# Design review: a nanobody against an ABM domain-containing protein

The target is an ABM domain-containing protein from Alphaproteobacteria.

Target sequence, possibly one domain of the protein: MSYAVWAEVPIKSEHFEAACEAVADIVVETRGEAGCHRFEPYRAADGSPTVLIHERWNDRAAFDFHHAQDYTRAVYRKYEDWLSGPVRIRELSDLSER

Starting nanobody, numbered sequentially rather than by an antibody scheme: QWQLVESGGGLVQAGGSLRLSCTASGRTISIYNMGWYRQTAGNEREWVAYITVGGSTFYADSVKGRFTISRDNAKNTVYLQMNSLKPEDTAVYYCAADDPQYLYTISARFVESWGQGTPVTVSS

This is the structural model for those sequences.
């Protein structure tokens, strides 16, 4: 059973392009983690300044490992001044797979 | 191992003010993002206000301009100043400490520790 989440990261409009770049810069390293099955950042098609990320991990421990990495922490430090509100995380269950 | 204790709730008239306190023991709040949530009977806990380790603050739309969150790391205490109170603010108020591993998250499943709650009743 894998661990899947949908993350919503609201960003101040003036920092949105930089925030997108910061998360994109860690995609390759993140996908290289042994416990990462999916790390797919998006922006909303309606233009909202929100970074959206679909993630899938071996388990919660793999998710926690990702959040402890130096490259992830570096994004956190940039985002601390750029967030327009707190991150929202929704844990997901598969509808089509068991 | 650590505990959060809320205080300062009570009965107040509409338009009035209350100051809630949340004091931690067992650990220092200095490395935790801290928040206030509230809950009415039959409903899920609703996020109210949030303060980061760095001091940035965020508010739910329903309380912006009326509520102020602050922290005093030396006293190991988080405050919620509630002004211009409305009957809709009636709820049990909970202090929360986020797991420090995550970026500023308001999802209840990432809260490391909750207080016991302090009831606030705003009468018309």

All structures and binding effects described here are computed predictions, and none has been measured.

Trial 1. Gln101→Asn, in the binder's CDR3, ranks about the same as the starting design and is not kept. Gln101 hydrogen-bonds to the backbone of target Asp64 and, through its own backbone, to target Arg73. The shorter Asn bonds only to Arg73, and binder Tyr102 loses its bond to target Arg60, at no apparent cost.

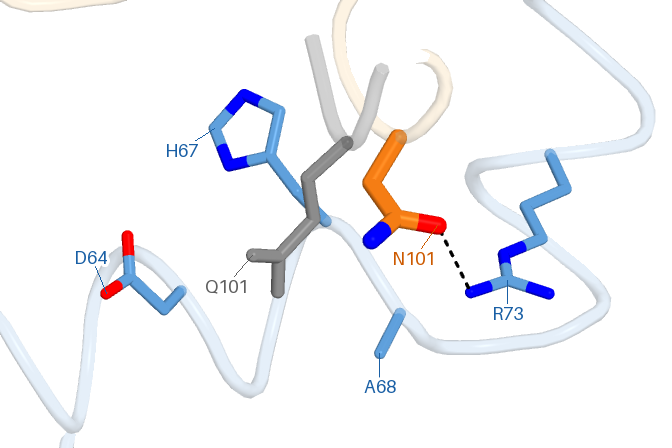
Gln101→Asn beside target Asp64, His67 and Arg73, with the old side chain gray, the new one orange and target residues blue. Each close-up shows one of several predicted models, with close polar atoms joined by dashes; the text counts only contacts that most of the models share.

Trial 2. Leu103→Phe, in CDR3, leaves the ranking essentially unchanged, so Leu stays. Leu lies against a hydrophobic patch of target Tyr76, Tyr79, Leu83 and Val87, whereas Phe rests only on Tyr76. Contact between the aromatic rings may make up for the narrower coverage.

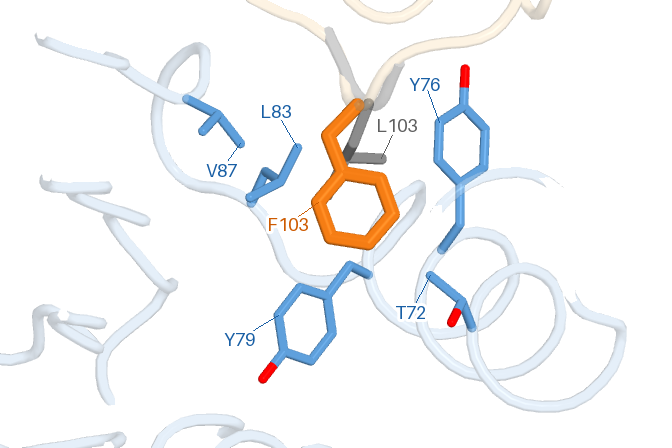
Leu103→Phe among target Tyr76, Tyr79, Leu83 and Val87.

Trial 3. For Gln101→His, the predicted effect is neutral, and the starting design stands. The ring only grazes target His67, Arg73 and Tyr76 and makes neither of glutamine's hydrogen bonds, which suggests that those bonds contribute little in this design.

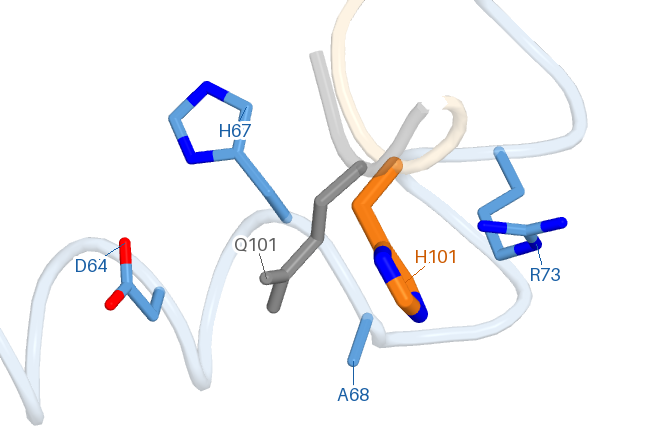
Gln101→His near target Asp64, His67 and Arg73.

Trial 4. Tyr104→Ile, in CDR3, ranks better and gives the best design so far. Tyr contacts target Glu80 and Leu83 and hydrogen-bonds to Glu80. Ile sits against target Pro86 instead, retaining the backbone-to-backbone hydrogen bond with target Val87. Binder Leu103 loses target Leu83, and binder Ser107 loses its bond to the backbone of target Ile89. A beta-branched side chain favors an extended backbone, which may support the Val87 pairing enough to outweigh these losses.

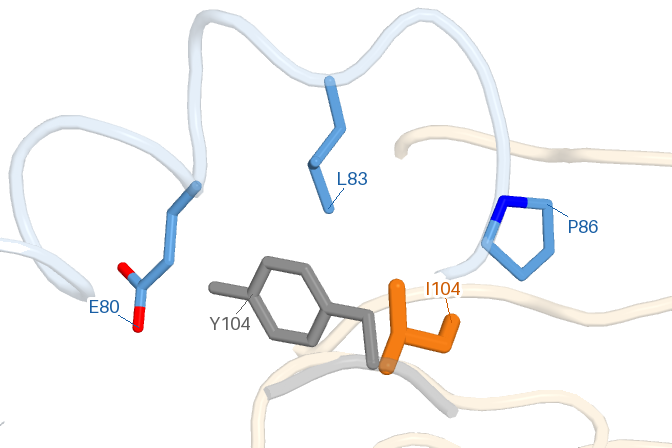
Tyr104→Ile with target Glu80, Leu83 and Pro86.

Trial 5. Phe58→Ile, in CDR2, is expected to give a far weaker binder and is dropped. The Phe ring covers the target loop at Ser84, Gly85 and Pro86, while the Ile variant cannot be placed reliably. A flat ring probably fits the exposed backbone around a glycine better than a branched side chain does.

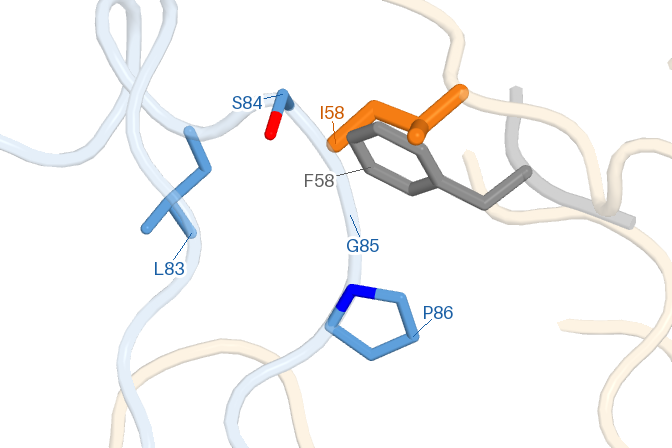
Phe58→Ile at the target loop from Leu83 to Pro86.

Trial 6. Phe58→Ile and Gln101→Asn together rank worse than the best design so far, and neither is kept. Ile58 only skims target Leu83, Ser84 and Gly85, while Asn101 bonds to target Arg73. Binder Ser56 and Thr105 gain hydrogen bonds to target Asp81 and the Val87 backbone, respectively, but binder Tyr102 loses target Arg60 and Thr105 loses target Ile89. The missing ring is a plausible cause, given trial 5.

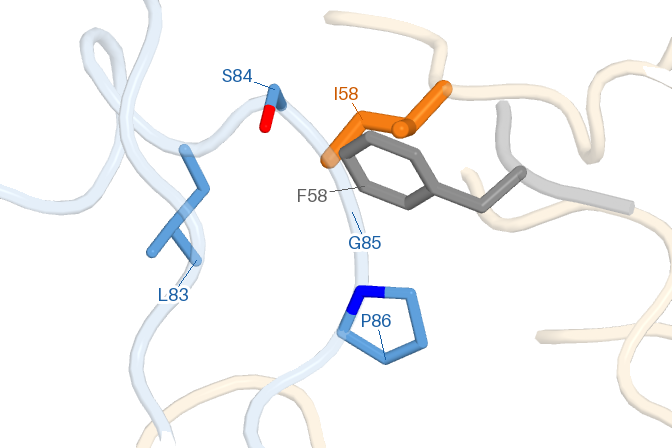
Phe58→Ile, one of the paired edits, with target Leu83, Ser84, Gly85 and Pro86.

Trial 7. Ser56→Asn, in CDR2, makes no appreciable difference to the ranking and is not carried forward. Ser has no lasting contact with the target, and Asn merely brushes target Glu80 and Asp81, as befits a position at the rim of the interface.

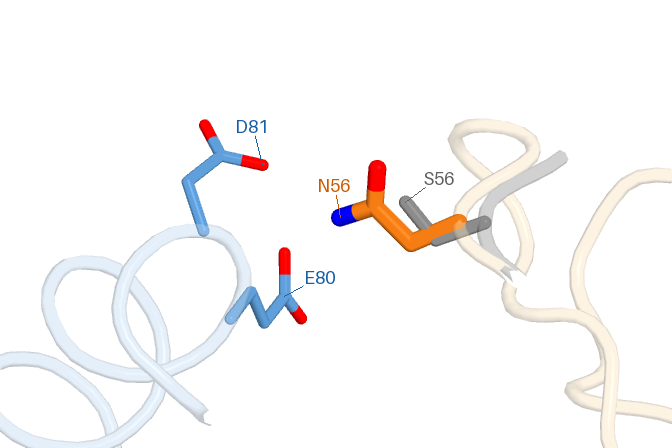
Ser56→Asn near target Glu80 and Asp81.

Trial 8. Ile106→Val, in CDR3, has a negative predicted effect, so Ile remains. Both residues touch target Pro86 and Arg88 and pair with the Val87 backbone. Binder Trp47 and Ile104 even gain contact with target Arg88 and Leu83, respectively. The contacts do not explain the decline, though Val, one carbon smaller, may fill the space less well.

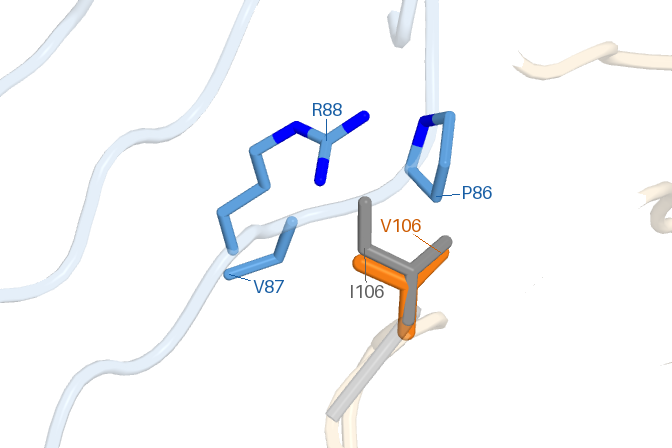
Ile106→Val against target Pro86, Val87 and Arg88.

Trial 9. With Phe58→Ser, the design ranks far worse, and the edit is discarded. No dependable binding pose emerges. A small polar side chain presumably cannot replace the ring over target Ser84, Gly85 and Pro86, and the Ile result suggests that hydrophobicity alone is also insufficient.

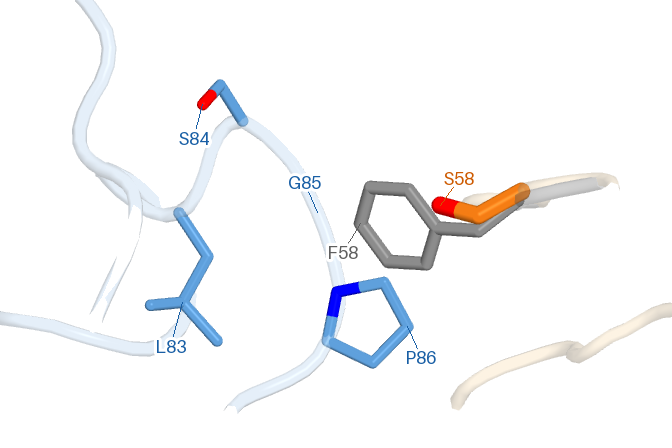
Phe58→Ser, overlaid on the earlier design's pose, beside target Leu83 to Pro86.

Trial 10. Tyr102→Thr, in CDR3, has a strongly negative predicted effect and is set aside. Tyr rests on target Phe63 and His67 and hydrogen-bonds to target Arg60 and Asp64. With Thr, the binder's placement becomes uncertain. Thr retains a hydroxyl but probably lacks the reach and surface to engage this helix.

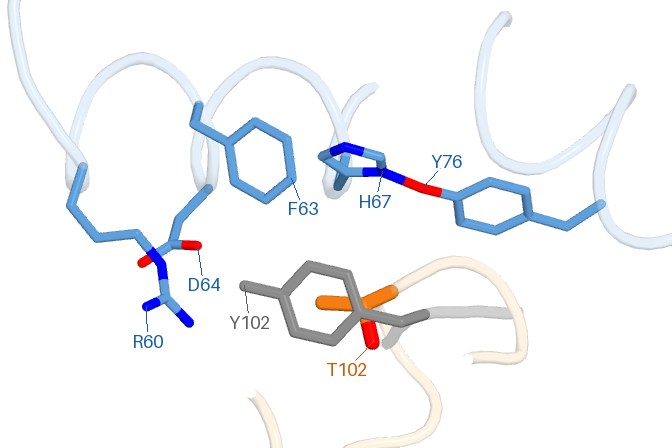
Tyr102→Thr with target Arg60, Phe63, Asp64 and His67.

Trial 11. Ile104→Trp ranks worse, leaving the trial 4 design in place. Ile touches target Pro86 and pairs with the Val87 backbone, but the Trp complex is too uncertain for its contacts to be read. Together with the Tyr comparison, this suggests that bulky aromatics suit the position poorly.

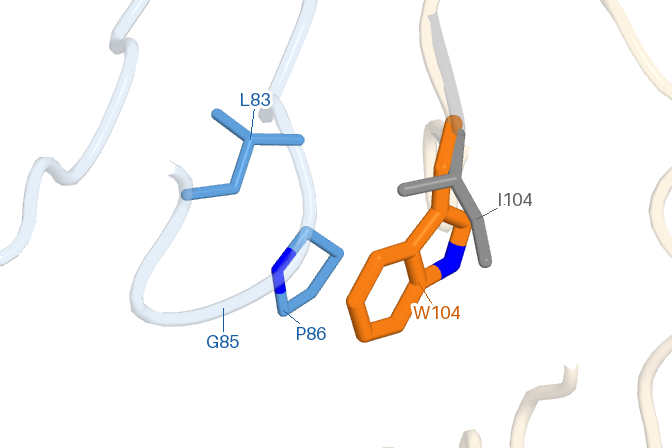
Ile104→Trp near target Leu83, Gly85 and Pro86.

Trial 12. Val53→Arg in CDR2 and Arg109→Glu in CDR3 are together expected to make a stronger binder, and both enter the best design so far. Val53 has no stable partner, whereas Arg53 forms a salt bridge with target Glu80. Binder position 109 trades a salt bridge with target Glu91 for one with target Arg60, although its negative charge now lies near Glu91. Binder Leu103 gains contact with Glu80, and binder Tyr102 loses its bond to Arg60. Better charge pairing is a likely explanation, but neither edit can be credited alone.

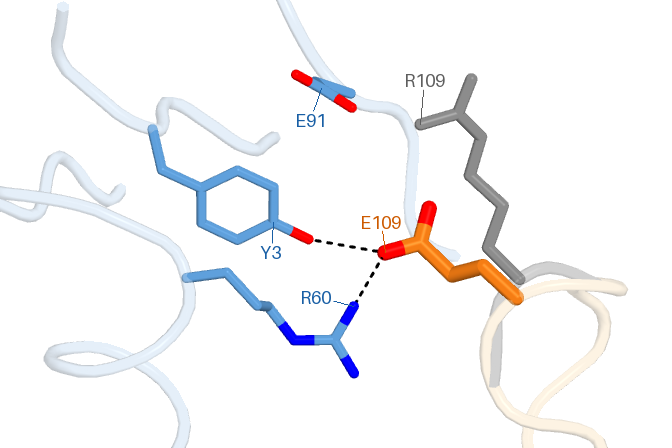
Arg109→Glu among target Tyr3, Arg60 and Glu91.

Trial 13. Gln101→Asn, made in this new design, ranks far worse and is rejected. Gln here only lightly touches target Asp64, His67, Arg73 and Tyr76. Asn bonds to Arg73, but binder Leu103 loses target Glu80, and binder Glu109 loses its salt bridge with target Arg60. These indirect losses may explain the contrast with trial 1.

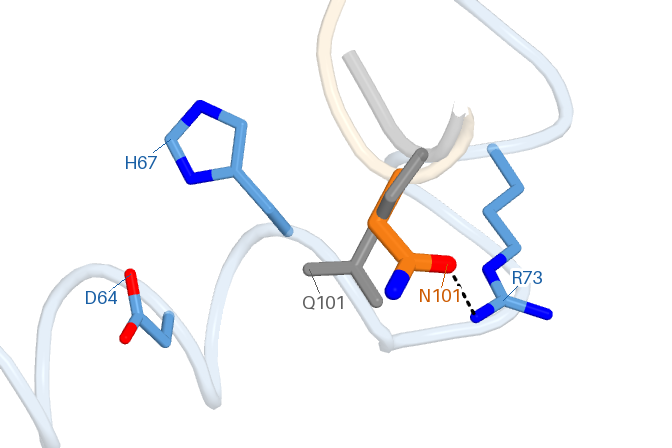
Gln101→Asn with target Asp64, His67 and Arg73.

Trial 14. Ile104→Val has a positive predicted effect, and the variant becomes the best design so far. Val preserves the contact with target Pro86 and the backbone bond to target Val87. Binder Leu103 regains target Leu83, while binder Tyr50 loses Pro86. The smaller beta-branched residue may give its neighbor room to settle into the hydrophobic patch.

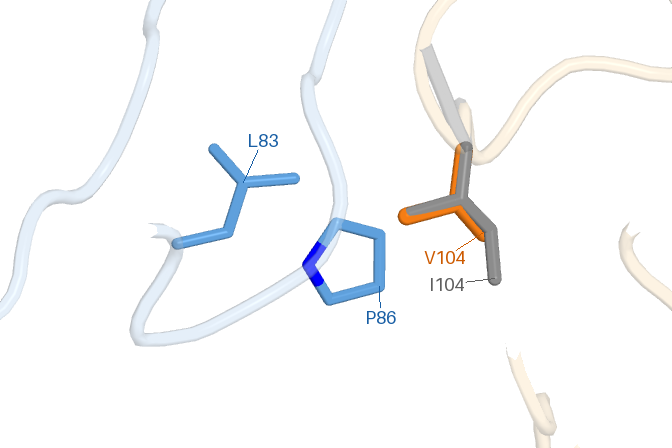
Ile104→Val beside target Leu83 and Pro86.

Trial 15. Val104→Ile with Glu109→Val is expected to be a much weaker binder, so both edits are dropped. Ile104 keeps valine's contacts, while binder Tyr50 regains target Pro86 and binder Leu103 again loses target Leu83. Glu109 hydrogen-bonds to target Tyr3 and bridges to target Arg60, whereas Val109 hardly reaches Arg60 or Glu91. Losing those polar links probably adds to the cost of undoing trial 14.

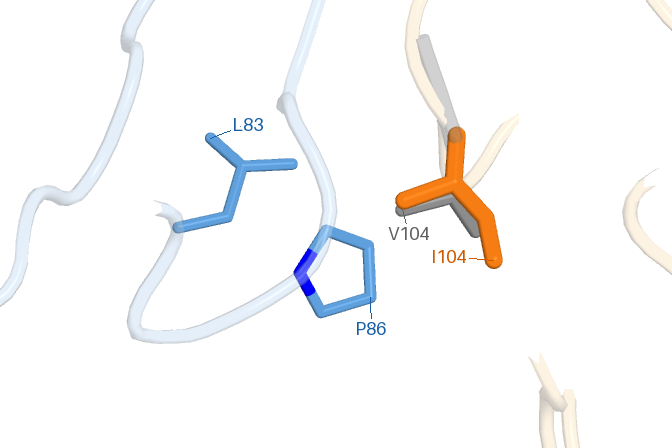
Val104→Ile, one of the paired edits, beside target Leu83 and Pro86.

Trial 16. Tyr102→Asp ranks far worse, and Tyr stays. Asp gives up the ring contacts with target Phe63 and His67 and the bond to target Asp64, and just grazes target Tyr76. Binder Gln101 shifts from target His67 to Arg73, and binder Ser107 bonds to the backbone of target Ile89. As with Thr, the lost ring is the likely problem, perhaps compounded by repulsion from Asp64.

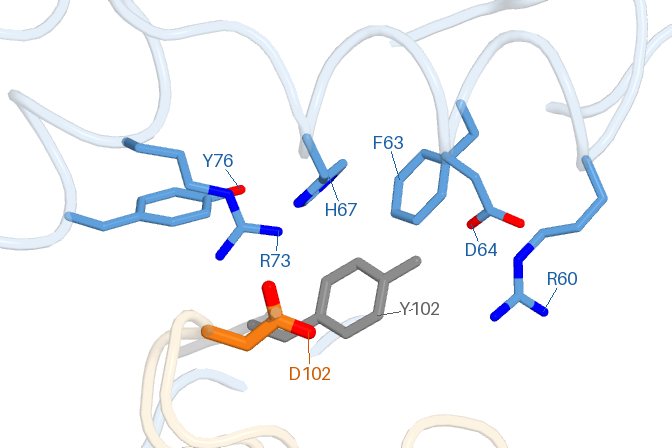
Tyr102→Asp among target Phe63, Asp64, His67 and Tyr76.

Trial 17. For Ile106→Val, now alongside binder Val104, the predicted effect is again negative, and Ile is retained. Contacts with target Pro86, Val87 and Arg88 are unchanged and offer no explanation, but the preference for Ile now holds in two different designs.

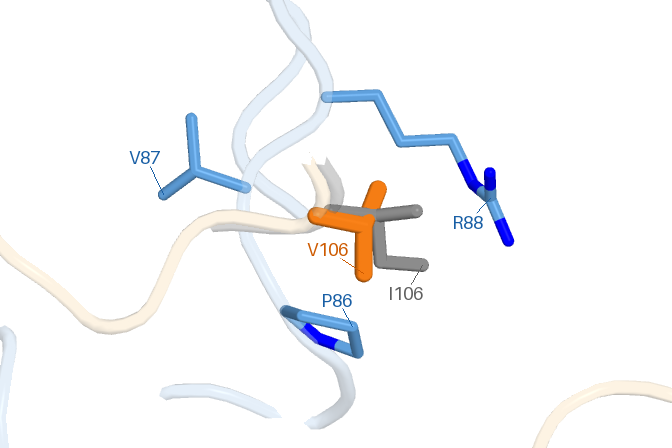
Ile106→Val with target Pro86, Val87 and Arg88.

Trial 18. Gln101→Asn, applied to the trial 14 design, ranks worse and is not kept. Here Gln bonds to the backbone of target Asp64 and leans on target His67. Asn exchanges both for a bond to target Arg73, suggesting that glutamine's extra reach is useful in this design.

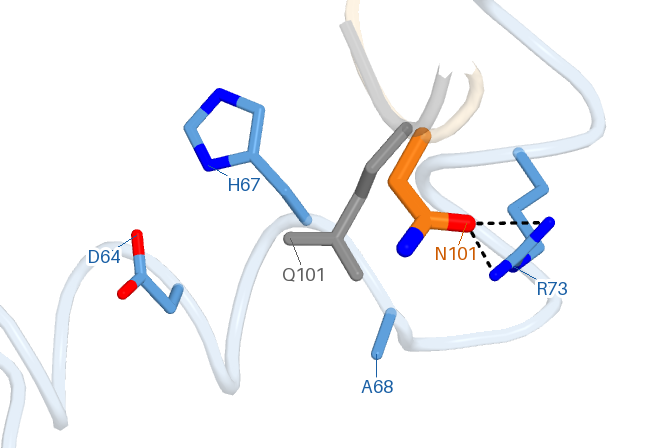
Gln101→Asn near target Asp64, His67, Ala68 and Arg73.

Trial 19. Ser107→Asp, in CDR3, has a large negative predicted effect and is discarded. Ser has no persistent target contact here, while Asp meets target Arg88 and Ile89 and bonds to the Ile89 backbone. Binder Tyr102 and Thr105 gain bonds to target Arg60 and the Val87 backbone, respectively. However, binder Leu103, Val104 and Thr105 lose their respective contacts with target Glu80, Pro86 and Ile89. Disturbed loop packing and the cost of partly burying a charge may outweigh the new bonds.

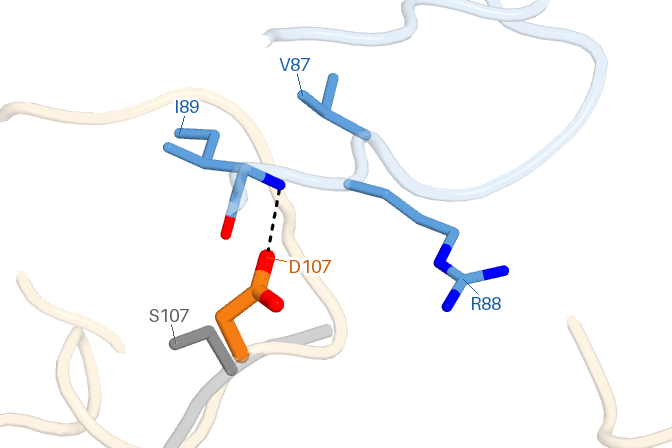
Ser107→Asp beside target Val87, Arg88 and Ile89.

The best design overall comes from trial 14 and carries Val53→Arg, Tyr104→Val and Arg109→Glu. It ranks far better than the start, and its interface is predicted with moderate confidence.

Final sequence: QWQLVESGGGLVQAGGSLRLSCTASGRTISIYNMGWYRQTAGNEREWVAYITRGGSTFYADSVKGRFTISRDNAKNTVYLQMNSLKPEDTAVYYCAADDPQYLVTISAEFVESWGQGTPVTVSS

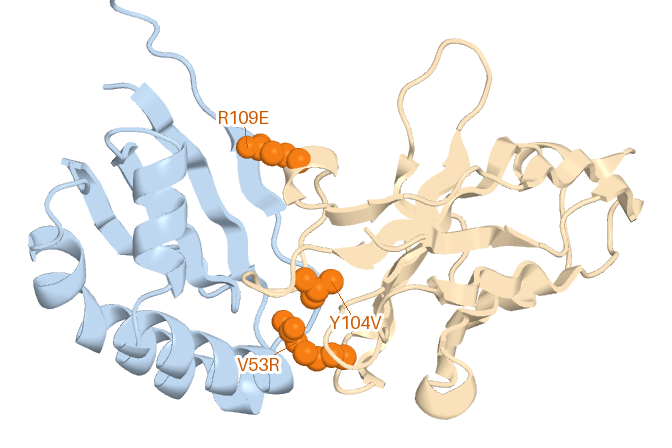
The final complex, with the target pale blue, the binder pale orange and side chains that differ from the start as orange spheres.

Against this target, the predictions favor a CDR3 that pairs its backbone with target Val87 through binder positions 104 and 106. Position 104 does best with a small beta-branched residue, Val ahead of Ile, whereas 106 prefers Ile to Val. Aromatic rings are favored at binder Phe58, over the target's Leu83 to Pro86 loop, and at binder Tyr102, against target Phe63 and His67. Binder Leu103 covers the hydrophobic patch around target Tyr76, with Phe tolerated in the starting design. Binder Trp47, Thr105 and Phe110 also make contact but remain untested.

Around this core, the predictions favor binder Arg53 and Glu109 as a pair, facing target Glu80 and Arg60, with Gln retained at binder position 101. They disfavor removing the ring at binder position 58 or 102, placing a large aromatic at 104, shortening 106, shortening 101 once the charged pair is present, and introducing Asp at 107, where added hydrogen bonds come at the expense of packing.